# Substitutions in a minibinder designed against FlgA

The target was the flagellar basal body P-ring formation chaperone FlgA from Methylovirgula.

Target sequence: MSFESQRASARRKNRRRLAAPVLFMALVAAPAYAGNVLPVPSVTIYPGDVIKPNWIVEHDFGSGGPMRGAAIDTPTALIGKVARHTLLPGLPISANAVGEPRLIVDGQKVRVIFEQDGLIIETYAAALQAGGAGDVISIRNLDSGVTISGTVQSDGTVRVGG

Starting minibinder sequence: EYDGIRVYPKDPKLTLEKIALIIKKFFQLFMGGEGDDDDDKKFKVEFIDEDGKKNKVAELTLNKDGDASIDDDDFELFNQ

The predicted pose of the binder on its target:
Amino acid sequence: MSFESQRASARRKNRRRLAAPVLFMALVAAPAYAGNVLPVPSVTIYPGDVIKPNWIVEHDFGSGGPMRGAAIDTPTALIGKVARHTLLPGLPISANAVGEPRLIVDGQKVRVIFEQDGLIIETYAAALQAGGAGDVISIRNLDSGVTISGTVQSDGTVRVGG
Amino acid sequence: EYDGIRVYPKDPKLTLEKIALIIKKFFQLFMGGEGDDDDDKKFKVEFIDEDGKKNKVAELTLNKDGDASIDDDDFELFNQ
């Protein structure tokens, strides 16, 4: 039923407040990202599309995602890039599936760079394909009609040979 | 004014002979093989140094065997 039995022998002083600084070393350790959170398309993205921020969502794959490094793991590495082929919703995006925004349109006169052994040769050609940085496109020499392949550079030039 | 070929020798150790050889490889790649059968082909090539000055214009000769040569005596210095 009731009891009470209070032990009133607590004549101790309250000098136990000196334990107040106990929490200093519990600083916020940022959680280590061990996760498989990867950016994926929220919609189908077609070849040539410039990837918009609202087309990318982060998805937690848990233990079932691709190996680390097999897919792009940061949304900023995708946003503003151009899809090189169709990107399906929900699937991780590999680095080779995207390129720089289109710097060159089909038919554009482009500056061609050939470099070998410390010599740079610069000339002009017509692009036969659109492309962004890192894309391999066909270009045609307007004077000879010769068509060759070159890689689009971030400054809008096309590197050939070498 | 050139709308053709500009050449930038970035390595100061490049000899004129090596430059001609590299230009020959570029022409074989980019100009094709046609027209090497009959006569030497001559092209004006603008050499631009690393500072961006247009110091020299030379005439490149591509002979019928595909060998390239540059006539250094045709260089034109822009007066300063």

All structures and outcomes described here were predicted by computation, and none was measured experimentally.

## Leucine 29 to methionine, glycine 32 to valine and glycine 33 to proline

This variant was expected to be a stronger binder than the starting design and became the current lead. Binder Met29, in the first helix, lay against target Phe114 and Ile148, as leucine had. In the following loop, Val32 grazed target Ser144 and Val146, and Pro33 rested on Ser144, where glycine had made no lasting contact. Elsewhere, binder Lys18 gained a salt bridge to target Asp117, and Val7 reached Ile121. Replacing two glycines may have stiffened the loop, but no substitution was tested alone.

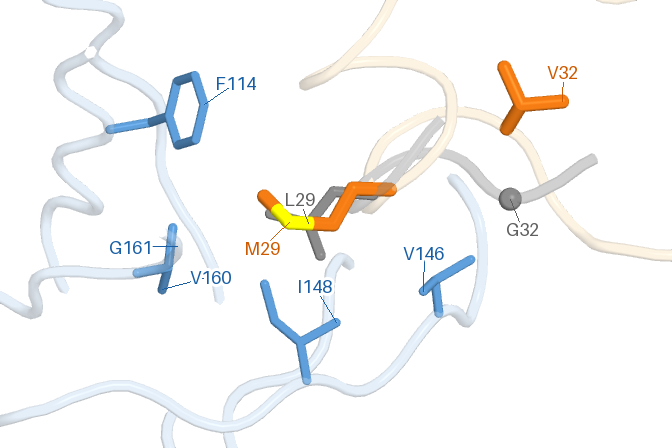
Leucine 29 to methionine and glycine 32 to valine near target Phe114, Val146 and Ile148, with old side chains gray, new ones orange and target residues blue. Here and below, any dashes link polar atoms that lie close in one sampled model; the description keeps to bonds found in a majority of the models.

## Leucine 14 to glutamine and phenylalanine 26 to methionine

The pair was predicted to bind far more weakly than the current lead and was discarded. Binder Gln14, in a loop, exchanged leucine's nonpolar contact with target Leu119 for a hydrogen bond to the Asp117 backbone. Helical Met26 still met target Phe114 and Ile121 but not Thr123, and the Lys18 salt bridge disappeared. A flexible methionine probably covered this surface less fully than a flat ring.

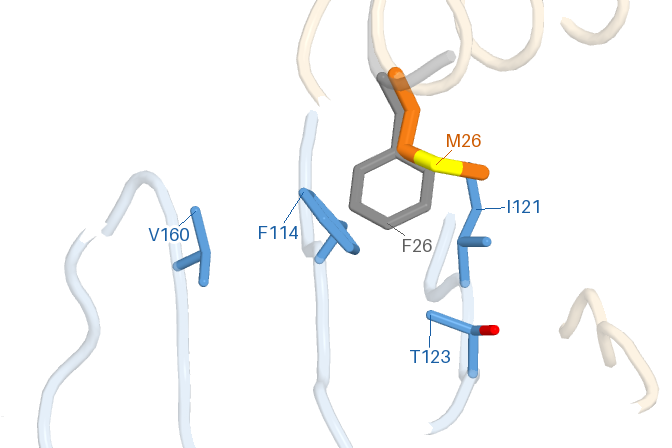
Phenylalanine 26 to methionine beside target Phe114, Ile121 and Thr123.

## Arginine 6 to lysine and aspartate 11 to serine

Expected binding was about the same, and the current lead was retained. Binder Lys6, in the first strand, kept its main-chain hydrogen bond to target Glu122, as loop residue Ser11 did to Gly118. Such bonds do not directly involve the side chain, which may explain the tolerance.

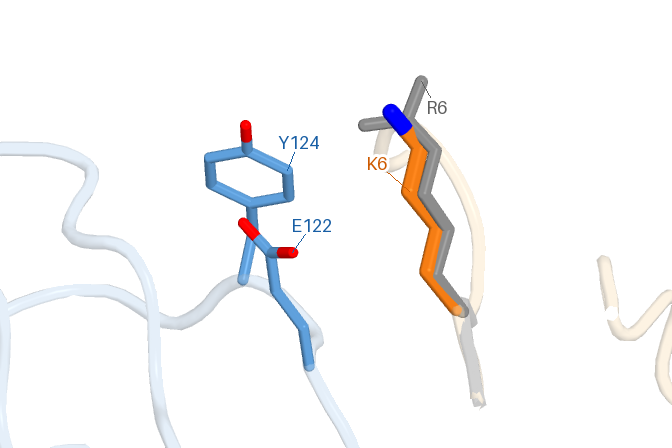
Arginine 6 to lysine near target Glu122 and Tyr124.

## Leucine 14 to phenylalanine and lysine 18 to methionine

A weaker binder was predicted, so neither substitution was kept. Binder Phe14 lay against target Gly118 as well as Leu119, but uncharged Met18 could not replace lysine's salt bridge to Asp117 and made no persistent target contact. Binder Asp11 also lost its backbone bond to Gly118. The added ring evidently did not compensate for these losses.

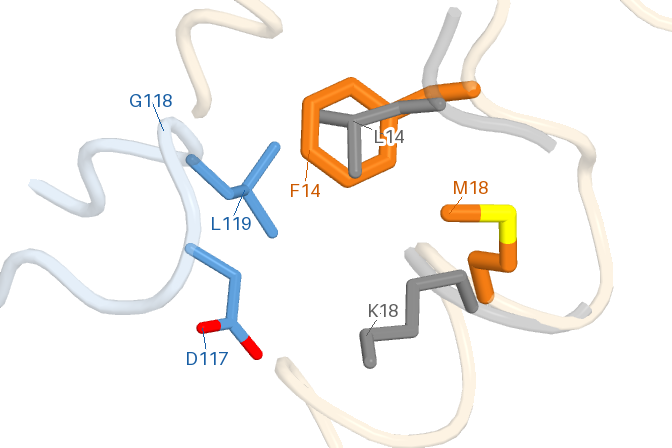
Leucine 14 to phenylalanine and lysine 18 to methionine beside target Asp117, Gly118 and Leu119.

## Leucine 14 to arginine, isoleucine 19 to methionine and phenylalanine 30 to leucine

This combination was also expected to bind more weakly and was set aside. Binder Phe30, in the first helix, had occupied a broad site formed by target Val112, Thr123, Ala125, Ile139, Arg140, Asn141, Val146 and Ile148. Leucine kept the backbone hydrogen bonds to Asn141 and Ser144 but nestled against only Asn141 and Ile148, probably underfilling the site. Binder Arg14 left target Leu119 for Asp117, which lost its salt bridge with Lys18, while Met19 stayed on Leu119.

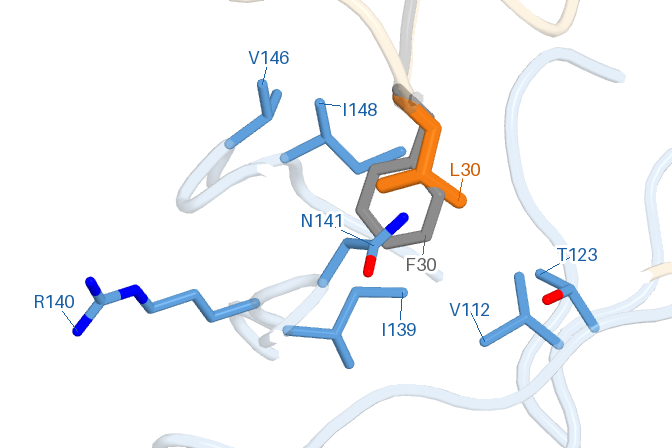
Phenylalanine 30 to leucine among target Val112, Thr123, Ile139, Asn141 and Ile148.

## Lysine 25 to asparagine and phenylalanine 30 to aspartate

Predicted binding fell sharply, and the current lead stood. Binder Asp30 made a hydrogen bond to target Asn141 but lost all of the ring's packing; a short, charged group is generally a poor match for a largely nonpolar site. On the same helix, Lys25 had lain against target Phe114 and hydrogen-bonded to Gln116, whereas the shorter asparagine only brushed Gln116.

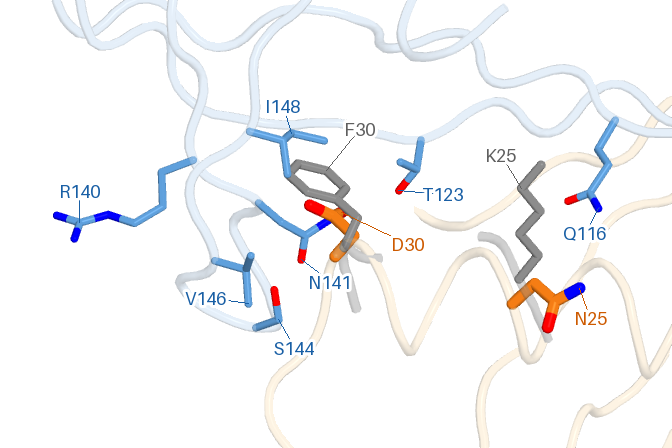
Lysine 25 to asparagine and phenylalanine 30 to aspartate near target Gln116, Asn141 and Ile148.

## Arginine 6 to tyrosine, tyrosine 8 to tryptophan and phenylalanine 30 to tyrosine

These substitutions gave a weaker expected binder and were not adopted. Binder Tyr6 and Trp8 preserved the backbone pairing with the target strand, but Trp8 lost tyrosine's packing and hydrogen bond with target Glu122. Binder Tyr30 gained a hydrogen bond to the backbone of target Tyr124 while losing contacts that included Val112, Ile139 and Val146. Accommodating the hydroxyl may have shifted the ring away from those nonpolar side chains.

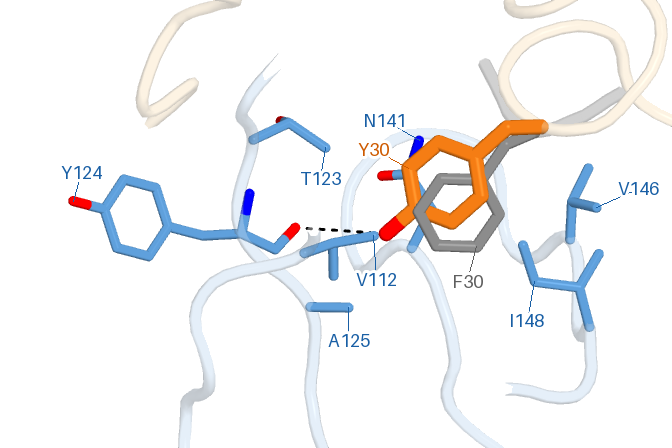
Phenylalanine 30 to tyrosine among target Val112, Thr123, Tyr124 and Asn141.

## Aspartate 11 to glutamine and phenylalanine 26 to isoleucine

The variant was modelled as a weaker binder than the current lead and was dropped. Binder Gln11 touched target Gly118 but lacked the backbone hydrogen bond that aspartate and serine had made. Binder Ile26, like methionine earlier, contacted target Phe114 and Ile121 without reaching Thr123. Binder Leu14 also came away from target Leu119, and new contacts along the helix apparently did not make up the difference.

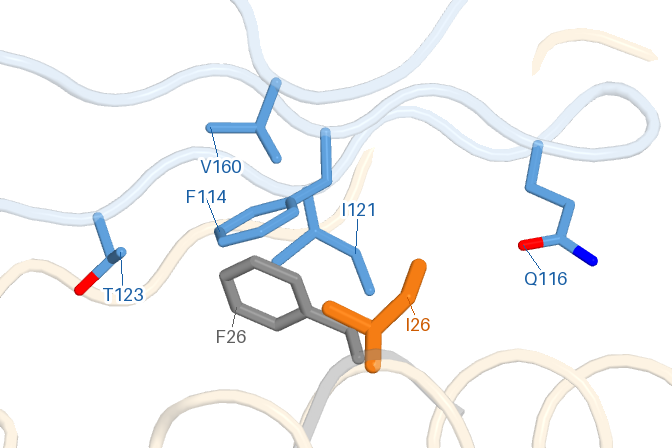
Phenylalanine 26 to isoleucine beside target Phe114, Ile121 and Thr123.

## Valine 7 to leucine and phenylalanine 30 to asparagine

Weaker binding was expected, leaving the current lead in place. Binder Leu7 met the same target residues as valine, Leu119 and Ile121. The small, polar Asn30, however, only skimmed target Ser144, Val146 and Ile148, and the Lys18 salt bridge was lost. The vacated aromatic site seemed the likeliest cause, consistent with the other replacements of Phe30.

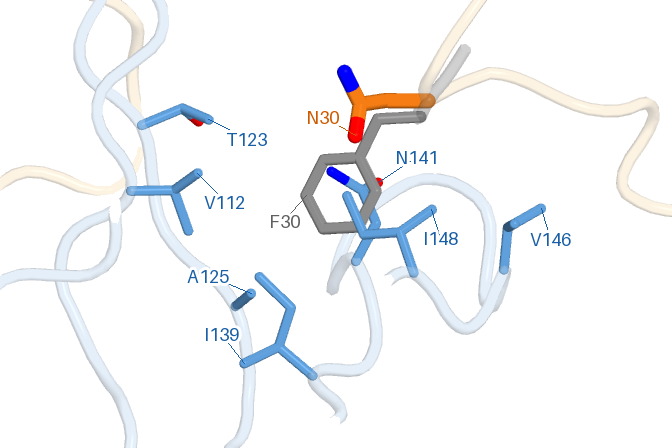
Phenylalanine 30 to asparagine among target Val112, Asn141, Val146 and Ile148.

## Leucine 14 to isoleucine and isoleucine 23 to valine

This conservative pair was predicted to weaken binding and was not carried forward. Binder Ile14 maintained contact with target Leu119. Helical Val23, a methyl group smaller than isoleucine, made only glancing contact with target Ile121, and binder Val7 lost its contact with Ile121 too. Looser packing around that target residue was a plausible explanation.

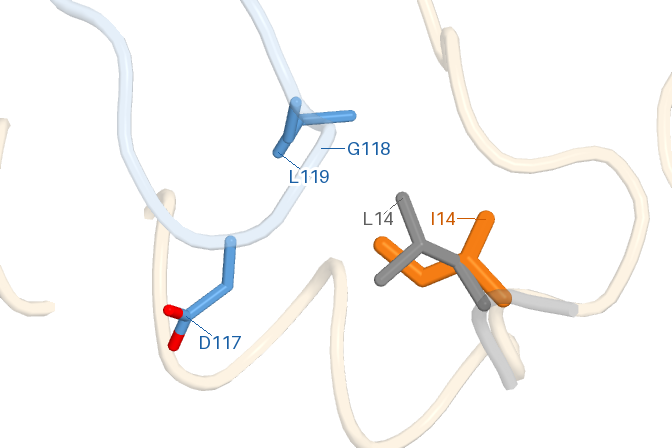
Leucine 14 to isoleucine beside target Asp117, Gly118 and Leu119.

## Tyrosine 2 to leucine, tyrosine 8 to tryptophan and isoleucine 22 to alanine

A much weaker binder was expected, and the current lead was unchanged. Binder Leu2 gave up only a marginal contact with target Tyr124. Binder Trp8 lay against both Ile120 and Glu122 of the target this time, but again lacked the hydrogen bond to Glu122. Helical Ala22 kept target Leu119 and lost Gln116, while binder Pro9 left Leu119 and the Lys18 salt bridge broke. Shortening residue 22 may have loosened this end of the interface.

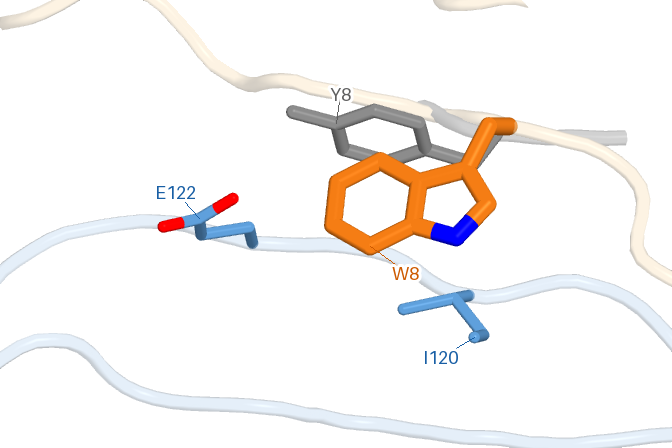
Tyrosine 8 to tryptophan beside target Ile120 and Glu122.

## Arginine 6 to lysine and alanine 20 to isoleucine

The resulting variant was expected to be a stronger binder and became the current lead. Binder Lys6 kept the backbone bond to target Glu122, and helical residue 20 had no lasting target contact as either alanine or isoleucine. Binder Met31 lost its contact with target Asn141, so the contacts did not explain the gain. Lys6 had appeared earlier in a neutral variant, hinting at an indirect effect of Ile20, although neither was isolated.

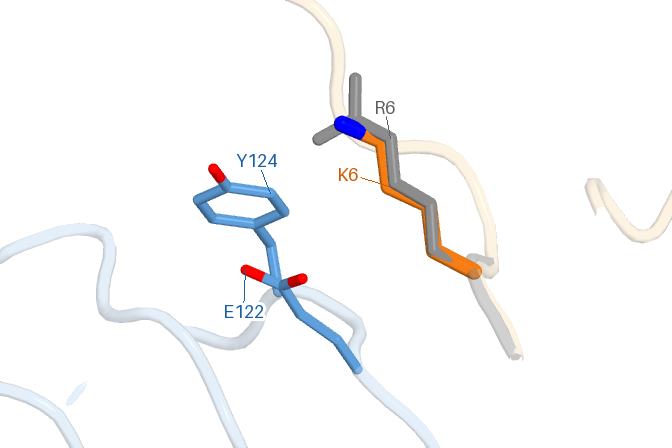
Arginine 6 to lysine near target Glu122 and Tyr124.

## Leucine 14 to isoleucine and phenylalanine 26 to leucine

Relative to the current lead, predicted binding was far weaker, and the pair was discarded. Binder Ile14 held target Leu119 but not Gly118. Binder Leu26 failed to reach target Thr123, as methionine and isoleucine had, suggesting that the ring was needed to span Phe114, Ile121 and Thr123. Binder Tyr8 also lost its packing against target Glu122, and Phe30 against Val112.

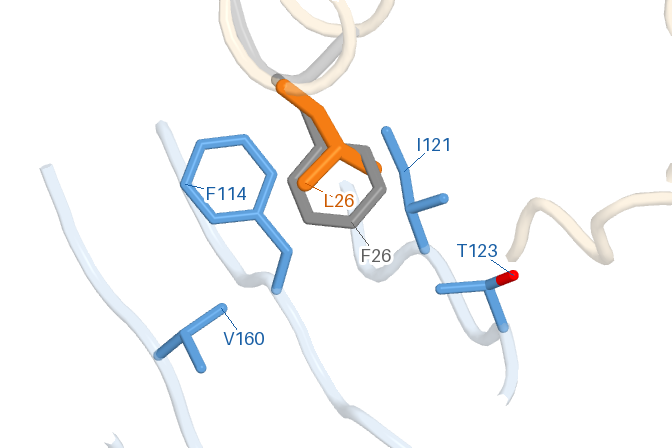
Phenylalanine 26 to leucine beside target Phe114, Ile121 and Thr123.

## Isoleucine 22 to threonine, lysine 25 to arginine and methionine 29 to aspartate

Together these helix substitutions were expected to make a weaker binder, so none was retained. Binder Thr22, like alanine, kept target Leu119 but lost Gln116. Binder Arg25 preserved the positive charge but not the hydrogen bond to Gln116. Binder Asp29 left target Phe114 and only grazed Val146 and Ile148, probably because a carboxylate suited that nonpolar surface poorly.

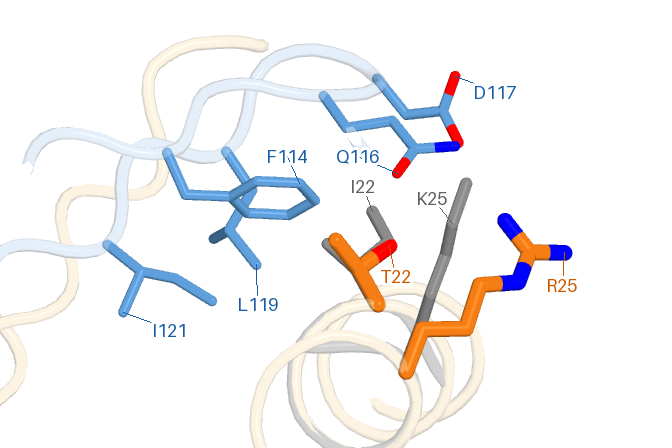
Isoleucine 22 to threonine and lysine 25 to arginine near target Phe114, Gln116 and Leu119.

## Proline 9 to isoleucine and isoleucine 19 to valine

Stronger binding was predicted, and both substitutions were carried forward. Binder Ile9, in the strand, and Val19, in the helix, each lay against target Leu119 as their predecessors had, while Lys10 gained contact with target Gly118. Isoleucine favors strands more than proline does, and a smaller residue 19 may have made room for it, but their contributions were not separated.

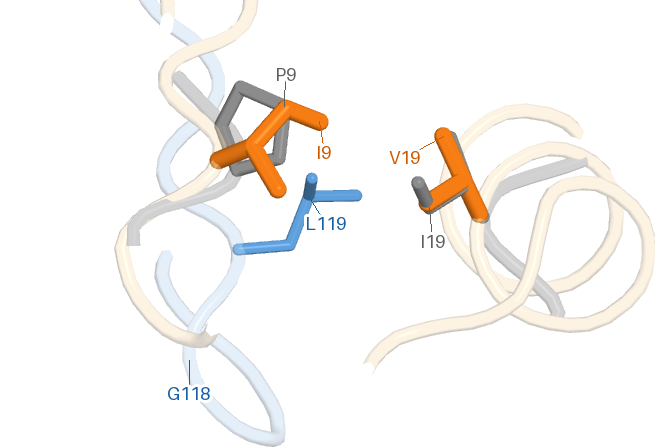
Proline 9 to isoleucine and isoleucine 19 to valine beside target Gly118 and Leu119.

## Final design

The last variant was the best overall. It was expected to be a far stronger binder than the starting design, with a confidently predicted interface, and carried Lys6, Ile9, Val19, Ile20, Met29, Val32 and Pro33.

Final sequence: EYDGIKVYIKDPKLTLEKVILIIKKFFQMFMVPEGDDDDDKKFKVEFIDEDGKKNKVAELTLNKDGDASIDDDDFELFNQ

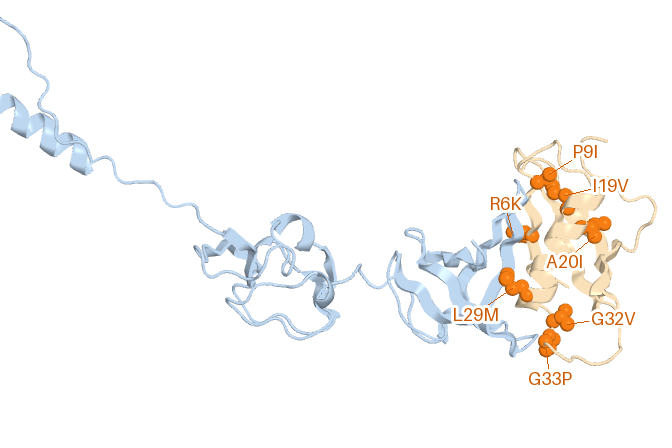
The final complex, with the target pale blue, the binder pale orange and side chains that differ from the start as orange spheres.

## What the predictions favor against FlgA

The predictions favored a binder strand and adjoining loop, residues 6 to 11, paired through the backbone with target Gly118, Ile120 and Glu122. Position 6 accepted arginine or lysine, while tyrosine at position 8 added a hydrogen bond to Glu122.

Beside this strand, the preferred helix carried phenylalanine at position 26, spanning target Phe114, Ile121 and Thr123, and at position 30, filling the site lined by Val112, Ile139, Asn141 and Ile148. Aliphatic binder residues at positions 7, 9, 14, 19, 22 and 23 covered target Leu119 and Ile121, and Met29 covered Phe114. At the edges, binder Lys18 paired with target Asp117, Lys25 bonded to Gln116, and Pro33 rested on Ser144.

Every variant that replaced binder Leu14, Phe26 or Phe30 was predicted to bind more weakly. So were those with tryptophan at position 8, smaller residues at 22 or 23, aspartate at 29, or no lysine at 18 or 25. Because substitutions were always tested in combination, these preferences remained inferences.